Mutating a nanobody against a sigma-70 region 2 protein

The target was an RNA polymerase sigma-70 region 2 domain-containing protein from Bacillota, or possibly one domain of it. The site was mostly helical, mixing aromatic side chains with acidic and basic ones.

Target sequence: MKHSVLSLEEYFIRTGFYDLLPLATEIAENLRFSQEEMSEAVCKVYDKFYRYPPTRNRTAWFGLVFKEKLFEARGDLLSLQSQK

Starting nanobody: EVQVVESGGGLVQPGGSLRLSCAASGFTSSEYISSIAWYRQAPGNQHERVAIIYHFGFAFYRDSVKGRFTISRDNAKNTGYLQMNSLKSEDTAVYYCATTIFDRGAPGGDRTYWGQGTQVTVSS

This is the structural model for those sequences.
């Protein structure tokens, strides 16, 4: 089974944040992020959720973390400047 | 101590294929691979991300390799793979595996470990 490219909706469904796709879309459109950056960002959010799940107010937590992860997804090239 | 070792590079003609492997080892029981990424660097250029795969199998690719390269991971073996098909001279570079590790025993910090690199040369 190969899923090298999933739709934006599929990323949100599989990460368990589909209910927050409208909020995520508003954030990303306001900041002019692409759907591919959104898809990667929600994977990063899911990774953080797995490690540090919110204790309350999941929606507010998602809004803050998703915004952070959008910038992180765009800025990955900057993290490469620290070569081995 | 975590170690990352790439293998599978070599010399290949345009249109050929190679499969790179990235084996990570030296984990404690509280450590987990968060993501495995492949980067490449040609002489005189900056590193560029080629592909990344997250622990649930979600993968993302640089536009120039989409449809030609496939990243995968075998979580039981702590190993990532990059299948490179339809290789072009532009793909010539040293390829580095970057493995990001999370430690439940030390929350709040990911650590990224890099291999030493494996040369891929596409030459007619």
């Amino acid at each position: 089974m190969k899923h090298s490219v999933l739709s934006l909706e599929e990323y949100f469904i599989r990460t368990g944040f589909y209910d927050l796709l409208p909020l995520a879309t508003e954030i990303a459109e306001n900041l002019r992020f692409s759907q591919e950056e959104m898809s990667e960002a929600v994977c990063k959010v899911y990774d953080k959720f797995y490690r540090y799940p919110p204790t309350r107010n999941r929606t507010a937590w998602f809004g803050l973390v998703f915004k952070e992860k959008l910038f992180e997804a765009r800025g990955d090239l900057l993290s490469l400047q620290s070569q081995k | 101590e975590v170690q990352v070792v790439e293998s599978g590079g070599g010399l290949v003609q345009p249109g050929g294929s190679l499969r790179l492997s990235c084996a990570a080892s030296g984990f404690t029981s509280s450590e987990y691979i968060s993501s495995i990424a492949w980067y490449r660097q040609a002489p005189g250029n900056q590193h560029e991300r080629v592909a990344i795969i997250y622990h649930f199998g979600f993968a993302f690719y640089r536009d120039s390799v989409k449809g030609r390269f496939t990243i995968s991971r075998d979580n039981a073996k702590n190993t990532g793979y990059l299948q490179m098909n339809s290789l072009k001279s532009e793909d010539t570079a040293v390829y580095y595996c970057a493995t990001t590790i999370f430690d439940r025993g030390a929350p709040g910090g990911d650590r990224t470990y890099w291999g030493q690199g494996t040369q891929v040369t596409v030459s007619s």

All structures and binding outcomes here were computed, and none was measured in an experiment. Numbering runs sequentially along each chain, without an antibody scheme. Each variant was built on and compared with the baseline, the best design up to that point.

1. Binder Ser34 in CDR1 went to Lys, and Tyr54 in CDR2 to Phe. The serine had hydrogen-bonded to target Asp47, and the tyrosine to Glu40 and Lys44. The variant ranked far worse and could not be placed reliably on the target. Losing both hydroxyl groups may have mattered, but the mutations' effects could not be separated.

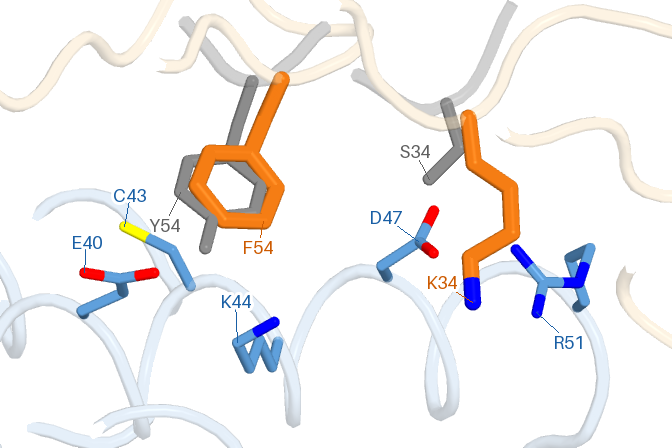
Ser34 to Lys and Tyr54 to Phe near target Glu40, Lys44 and Asp47, with old side chains gray, new ones orange and target residues blue. The close-ups each come from a single predicted structure, whose polar contacts are dashed; the discussion ignores those that don't recur across predictions.

2. Binder Glu31, which had no stable contact, became Asp, while Ser34, the partner of target Asp47, became Asn. Predicted binding was far better, and this became the baseline. In a shifted pose, Asn34 rested against target Asp47, Asp31 grazed Arg51, and binder Tyr32 met target Tyr50. CDR1 may have fitted better overall, through either mutation or both.

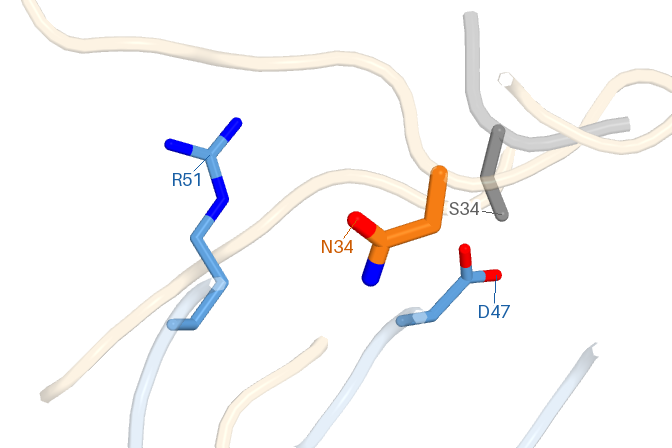
Ser34 to Asn, with target Asp47 and Arg51.

3. In the binder's CDR3, Gly109, which brushed target Tyr52, was mutated to Pro. This ranked far worse. The proline found no lasting partner, the pose moved, and binder Phe102 came off target Tyr52. Proline restricts the backbone, which perhaps did not suit the loop as it then stood.

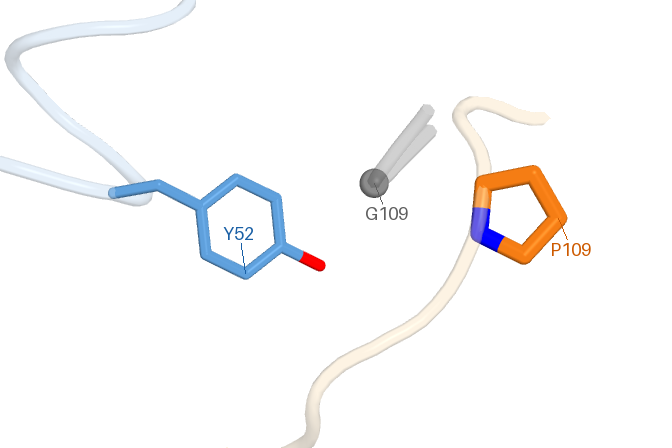
Gly109 to Pro, with target Tyr52.

4. Binder Asn34, lying against target Asp47, was changed to Lys. The variant was predicted to bind far worse. Lysine still touched Asp47 but formed no salt bridge, and the pose shifted, bringing binder Asp63 near target Glu36 and binder Arg104 near target Arg51. Those like charges may have contributed.

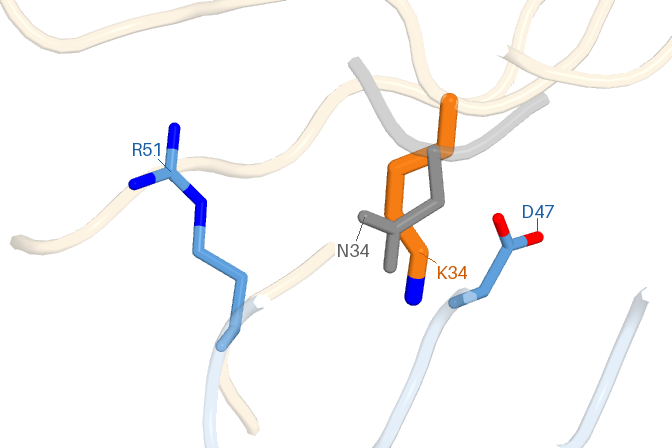
Asn34 to Lys beside target Asp47 and Arg51.

5. Phe102 to Pro replaced a CDR3 ring that lay against target Arg51 and Tyr52. It ranked better and was carried forward. Pro102 settled on target Asp47 and Lys48, while binder Ile33 took over its neighbours' contacts with target Asp47, Tyr50 and Arg51. The proline may have favored a better-fitting loop shape.

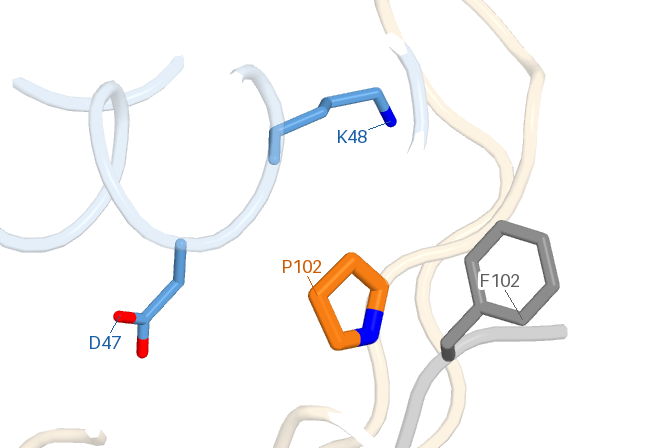
Phe102 to Pro near target Asp47 and Lys48, with the old binder laid onto the new pose.

6. Binder Phe58 became Glu, and Arg104 became Ile. The phenylalanine had nestled among target Leu6, Tyr11, Arg14 and Cys43, and the arginine against Tyr52. Together the mutations ranked far worse. Ile104 held on to Tyr52, and Glu58 made a salt bridge with Arg14 but lost Leu6 and Cys43. Reduced hydrophobic packing was a plausible cause, though neither mutation was tested alone.

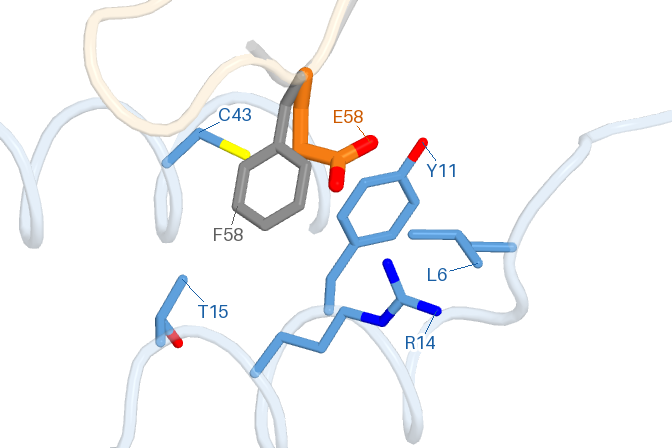
Phe58 to Glu among target Leu6, Tyr11, Arg14 and Cys43.

7. Binder Ile52, which only skimmed target Glu40, was mutated to Pro. Predicted binding was worse. The faint contact remained, so it did not explain the result; proline may have strained the backbone of CDR2.

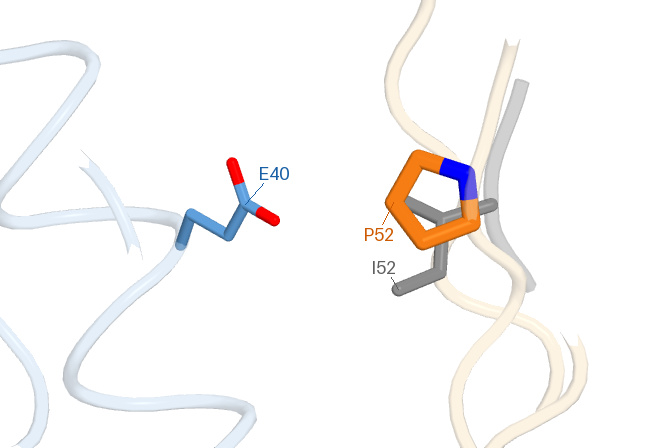
Ile52 to Pro beside target Glu40.

8. Binder Phe60 went to His, and Asp103 to Gly. The ring had covered target Tyr11, Ser39, Glu40 and Cys43, while Asp103 made a backbone hydrogen bond to target Lys48. The pair ranked far worse. Gly103 kept that bond, and His60 hydrogen-bonded to Tyr11 but lost Ser39 and Cys43. A polar ring probably filled the patch less well, although glycine's flexibility could also have mattered.

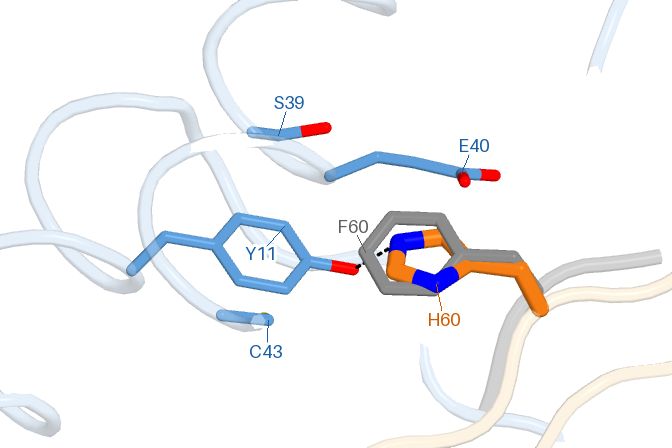
Phe60 to His, with target Tyr11, Ser39, Glu40 and Cys43.

9. Binder Ser35, in faint contact with target Asp47, became Asp. Binder Asp110, salt-bridged to target Lys48 and Lys69 but close to Glu68 and Glu72, became Tyr. The ranking hardly changed, and the baseline stayed. In a shifted pose, Asp35 had no stable partner, while Tyr110 met target Tyr52 and the backbone of Asp47. New contacts and less repulsion may have offset the lost salt bridges.

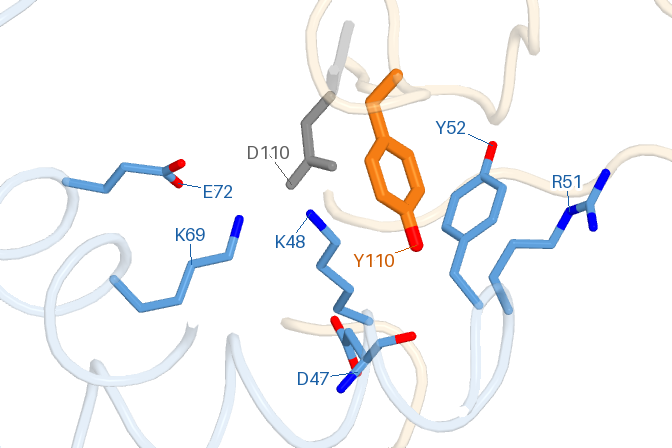
Asp110 to Tyr, with target Asp47, Lys48, Tyr52 and Lys69.

10. Asp103 to Met altered a binder residue whose backbone bonded to target Lys48. It was predicted to bind about as well and was not kept. The bond survived, suggesting that it depended little on the side chain.

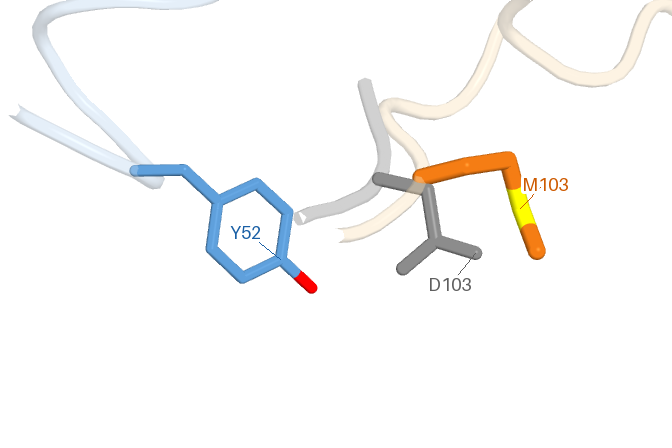
Asp103 to Met, with target Tyr52.

11. Binder Tyr54 was mutated to Arg. It had lain across target Glu40, Cys43, Lys44 and Asp47, hydrogen-bonding to Glu40 and Lys44. The variant ranked far worse, and no dependable pose emerged. Despite the nearby acids, a flexible positive side chain apparently could not replace the ring and its hydroxyl.

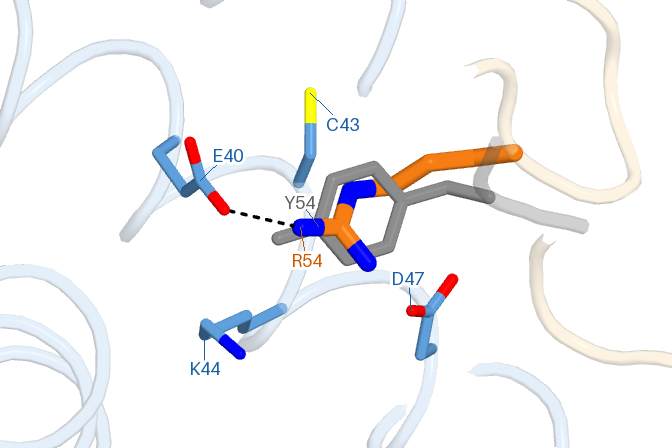
Tyr54 to Arg among target Glu40, Cys43, Lys44 and Asp47.

12. Binder Phe60, on the patch around target Tyr11, became Leu, and Asp103, bonded to target Lys48, became Asn. This was predicted to bind far worse. The pose moved and Leu60 retained only target Glu40, while Asn103 preserved the backbone bond. Since position 103 had tolerated Met, the missing ring was the likelier cause.

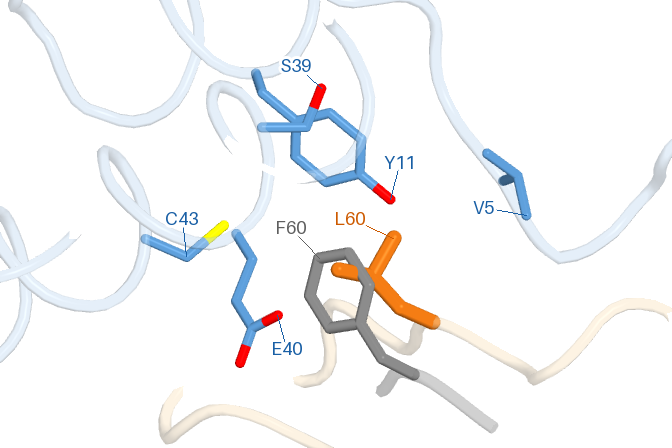
Phe60 to Leu, with target Tyr11, Ser39, Glu40 and Cys43.

13. Binder Gly109, now without a stable contact, was again changed to Pro. The variant ranked better and became the baseline. Pro109 lightly touched target Glu68, Lys69 and Glu72, and binder Tyr32 and Asn34 took their contacts back from Ile33. Only Pro102 distinguished this sequence from variant 3, so the effect depended on position 102, perhaps through the shape of CDR3.

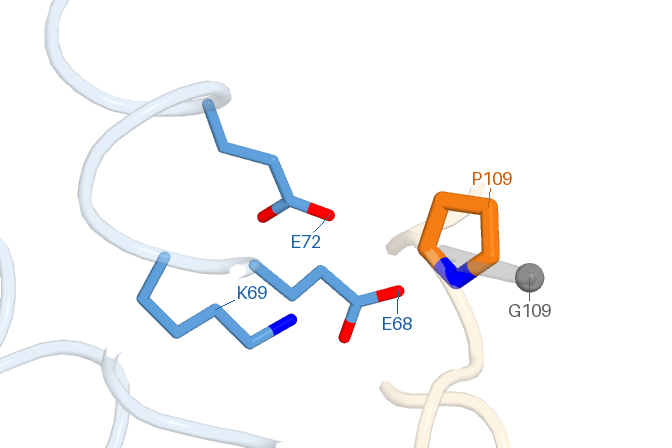
Gly109 to Pro near target Glu68, Lys69 and Glu72, with the old binder laid onto the new pose.

14. Binder His55, whose backbone hydrogen-bonded to target Asp47, went to Phe. It ranked about level and was set aside. The bond persisted and the new ring reached target Tyr50, a contact that seemed to add little.

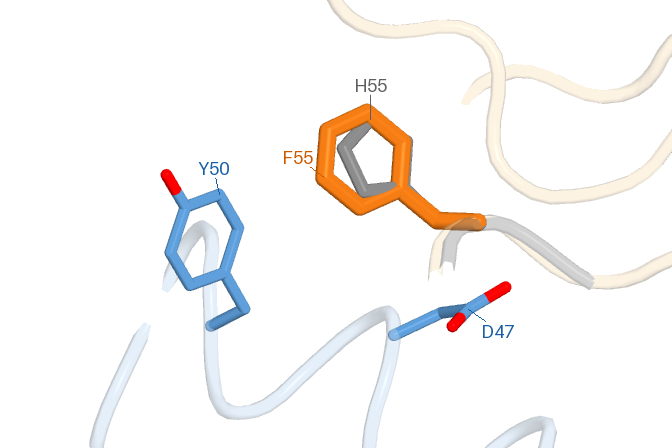
His55 to Phe beside target Asp47 and Tyr50.

15. Binder Ser30 became Asp, and Pro102 became Ser. The first had made a backbone bond to target Arg51, and the second now leaned on Arg51 and Tyr52. Predicted binding was worse. Asp30 kept its bond, but Ser102 only grazed the target, and binder Asp103 and Gly105 lost their bonds to target Lys48. A looser CDR3 was one explanation, though Asp30 could have contributed.

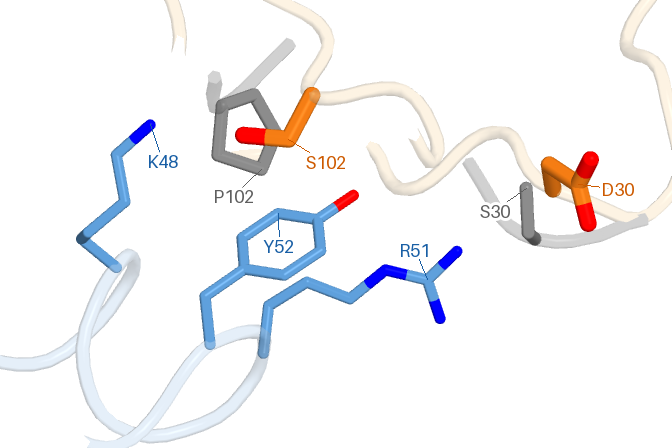
Pro102 to Ser and Ser30 to Asp, with target Lys48, Arg51 and Tyr52.

16. Binder Pro102, against target Arg51 and Tyr52, went to Trp, while Pro109, brushing target Glu68, Lys69 and Glu72, went to His. The result ranked far worse. Both new residues hydrogen-bonded to Tyr52, but the pose shifted and CDR2 lost contacts with target Asp47 and Tyr50. Reshaping CDR3 may have disturbed the fit elsewhere.

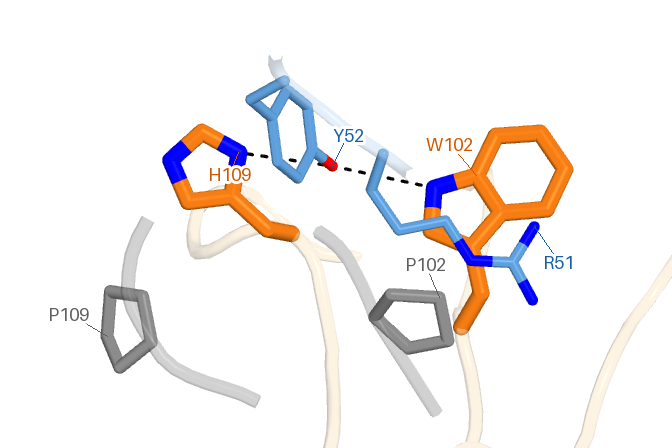
Pro102 to Trp and Pro109 to His near target Arg51 and Tyr52, with the old binder laid onto the new pose.

17. Ala106 to Ser added a hydroxyl where the binder skimmed target Lys48, Trp61, Leu64 and Val65. Predicted binding was essentially unchanged, so the baseline stood. Serine's contacts were also faint, and binder Pro107 left target Glu68. This position probably contributed little.

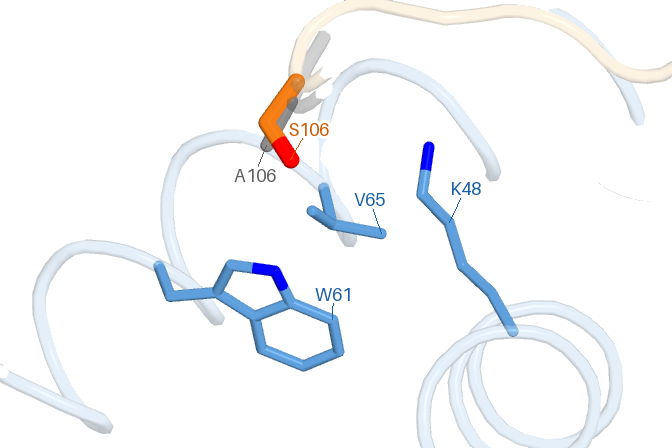
Ala106 to Ser, with target Lys48, Trp61 and Val65.

18. Binder Asn34, resting on target Asp47, was mutated to Arg. It ranked about the same and was not adopted. Arginine scarcely reached Asp47, and binder Tyr32 lost its packing, but Pro102 moved onto target Asp47 and Lys48, perhaps compensating. Positive charge alone thus seemed not to explain the lysine result, although the baselines differed.

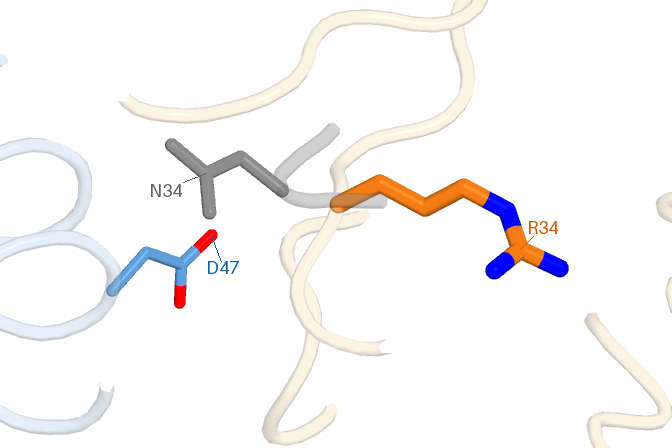
Asn34 to Arg beside target Asp47.

The best design was variant 13, which carried Glu31 to Asp, Ser34 to Asn, Phe102 to Pro and Gly109 to Pro. It ranked far better than the start, and its interface was modelled with confidence.

Final nanobody: EVQVVESGGGLVQPGGSLRLSCAASGFTSSDYINSIAWYRQAPGNQHERVAIIYHFGFAFYRDSVKGRFTISRDNAKNTGYLQMNSLKSEDTAVYYCATTIPDRGAPGPDRTYWGQGTQVTVSS

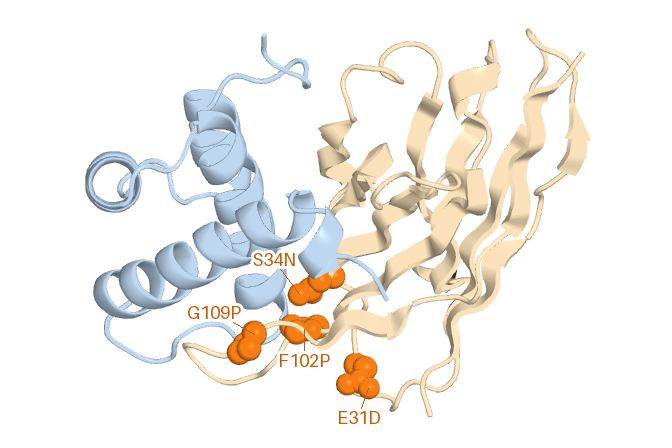
The final complex, with the target pale blue, the binder pale orange and side chains that differ from the start as orange spheres.

The predictions favored an aromatic CDR2: Tyr54 across target Glu40, Cys43, Lys44 and Asp47, with Phe58 and Phe60 around target Tyr11 and Cys43. Every variant replacing one of these ranked far worse, although only Tyr54 was changed alone. In CDR1 they favored Asp31 together with Asn34, a compact polar partner for target Asp47. Binder Arg49, never varied, added salt bridges to target Glu40 and Asp76.

In CDR3, shape seemed to matter most. The predictions preferred Pro102, and Pro109 only alongside it, in a loop whose backbone bonded to target Lys48 and Glu68. Binder positions 55, 103 and 106 each tolerated a single substitution. The changes they argued against were Lys at 34, Pro at 52, removing the favored prolines, and trading CDR2's aromatic packing for charged or smaller side chains.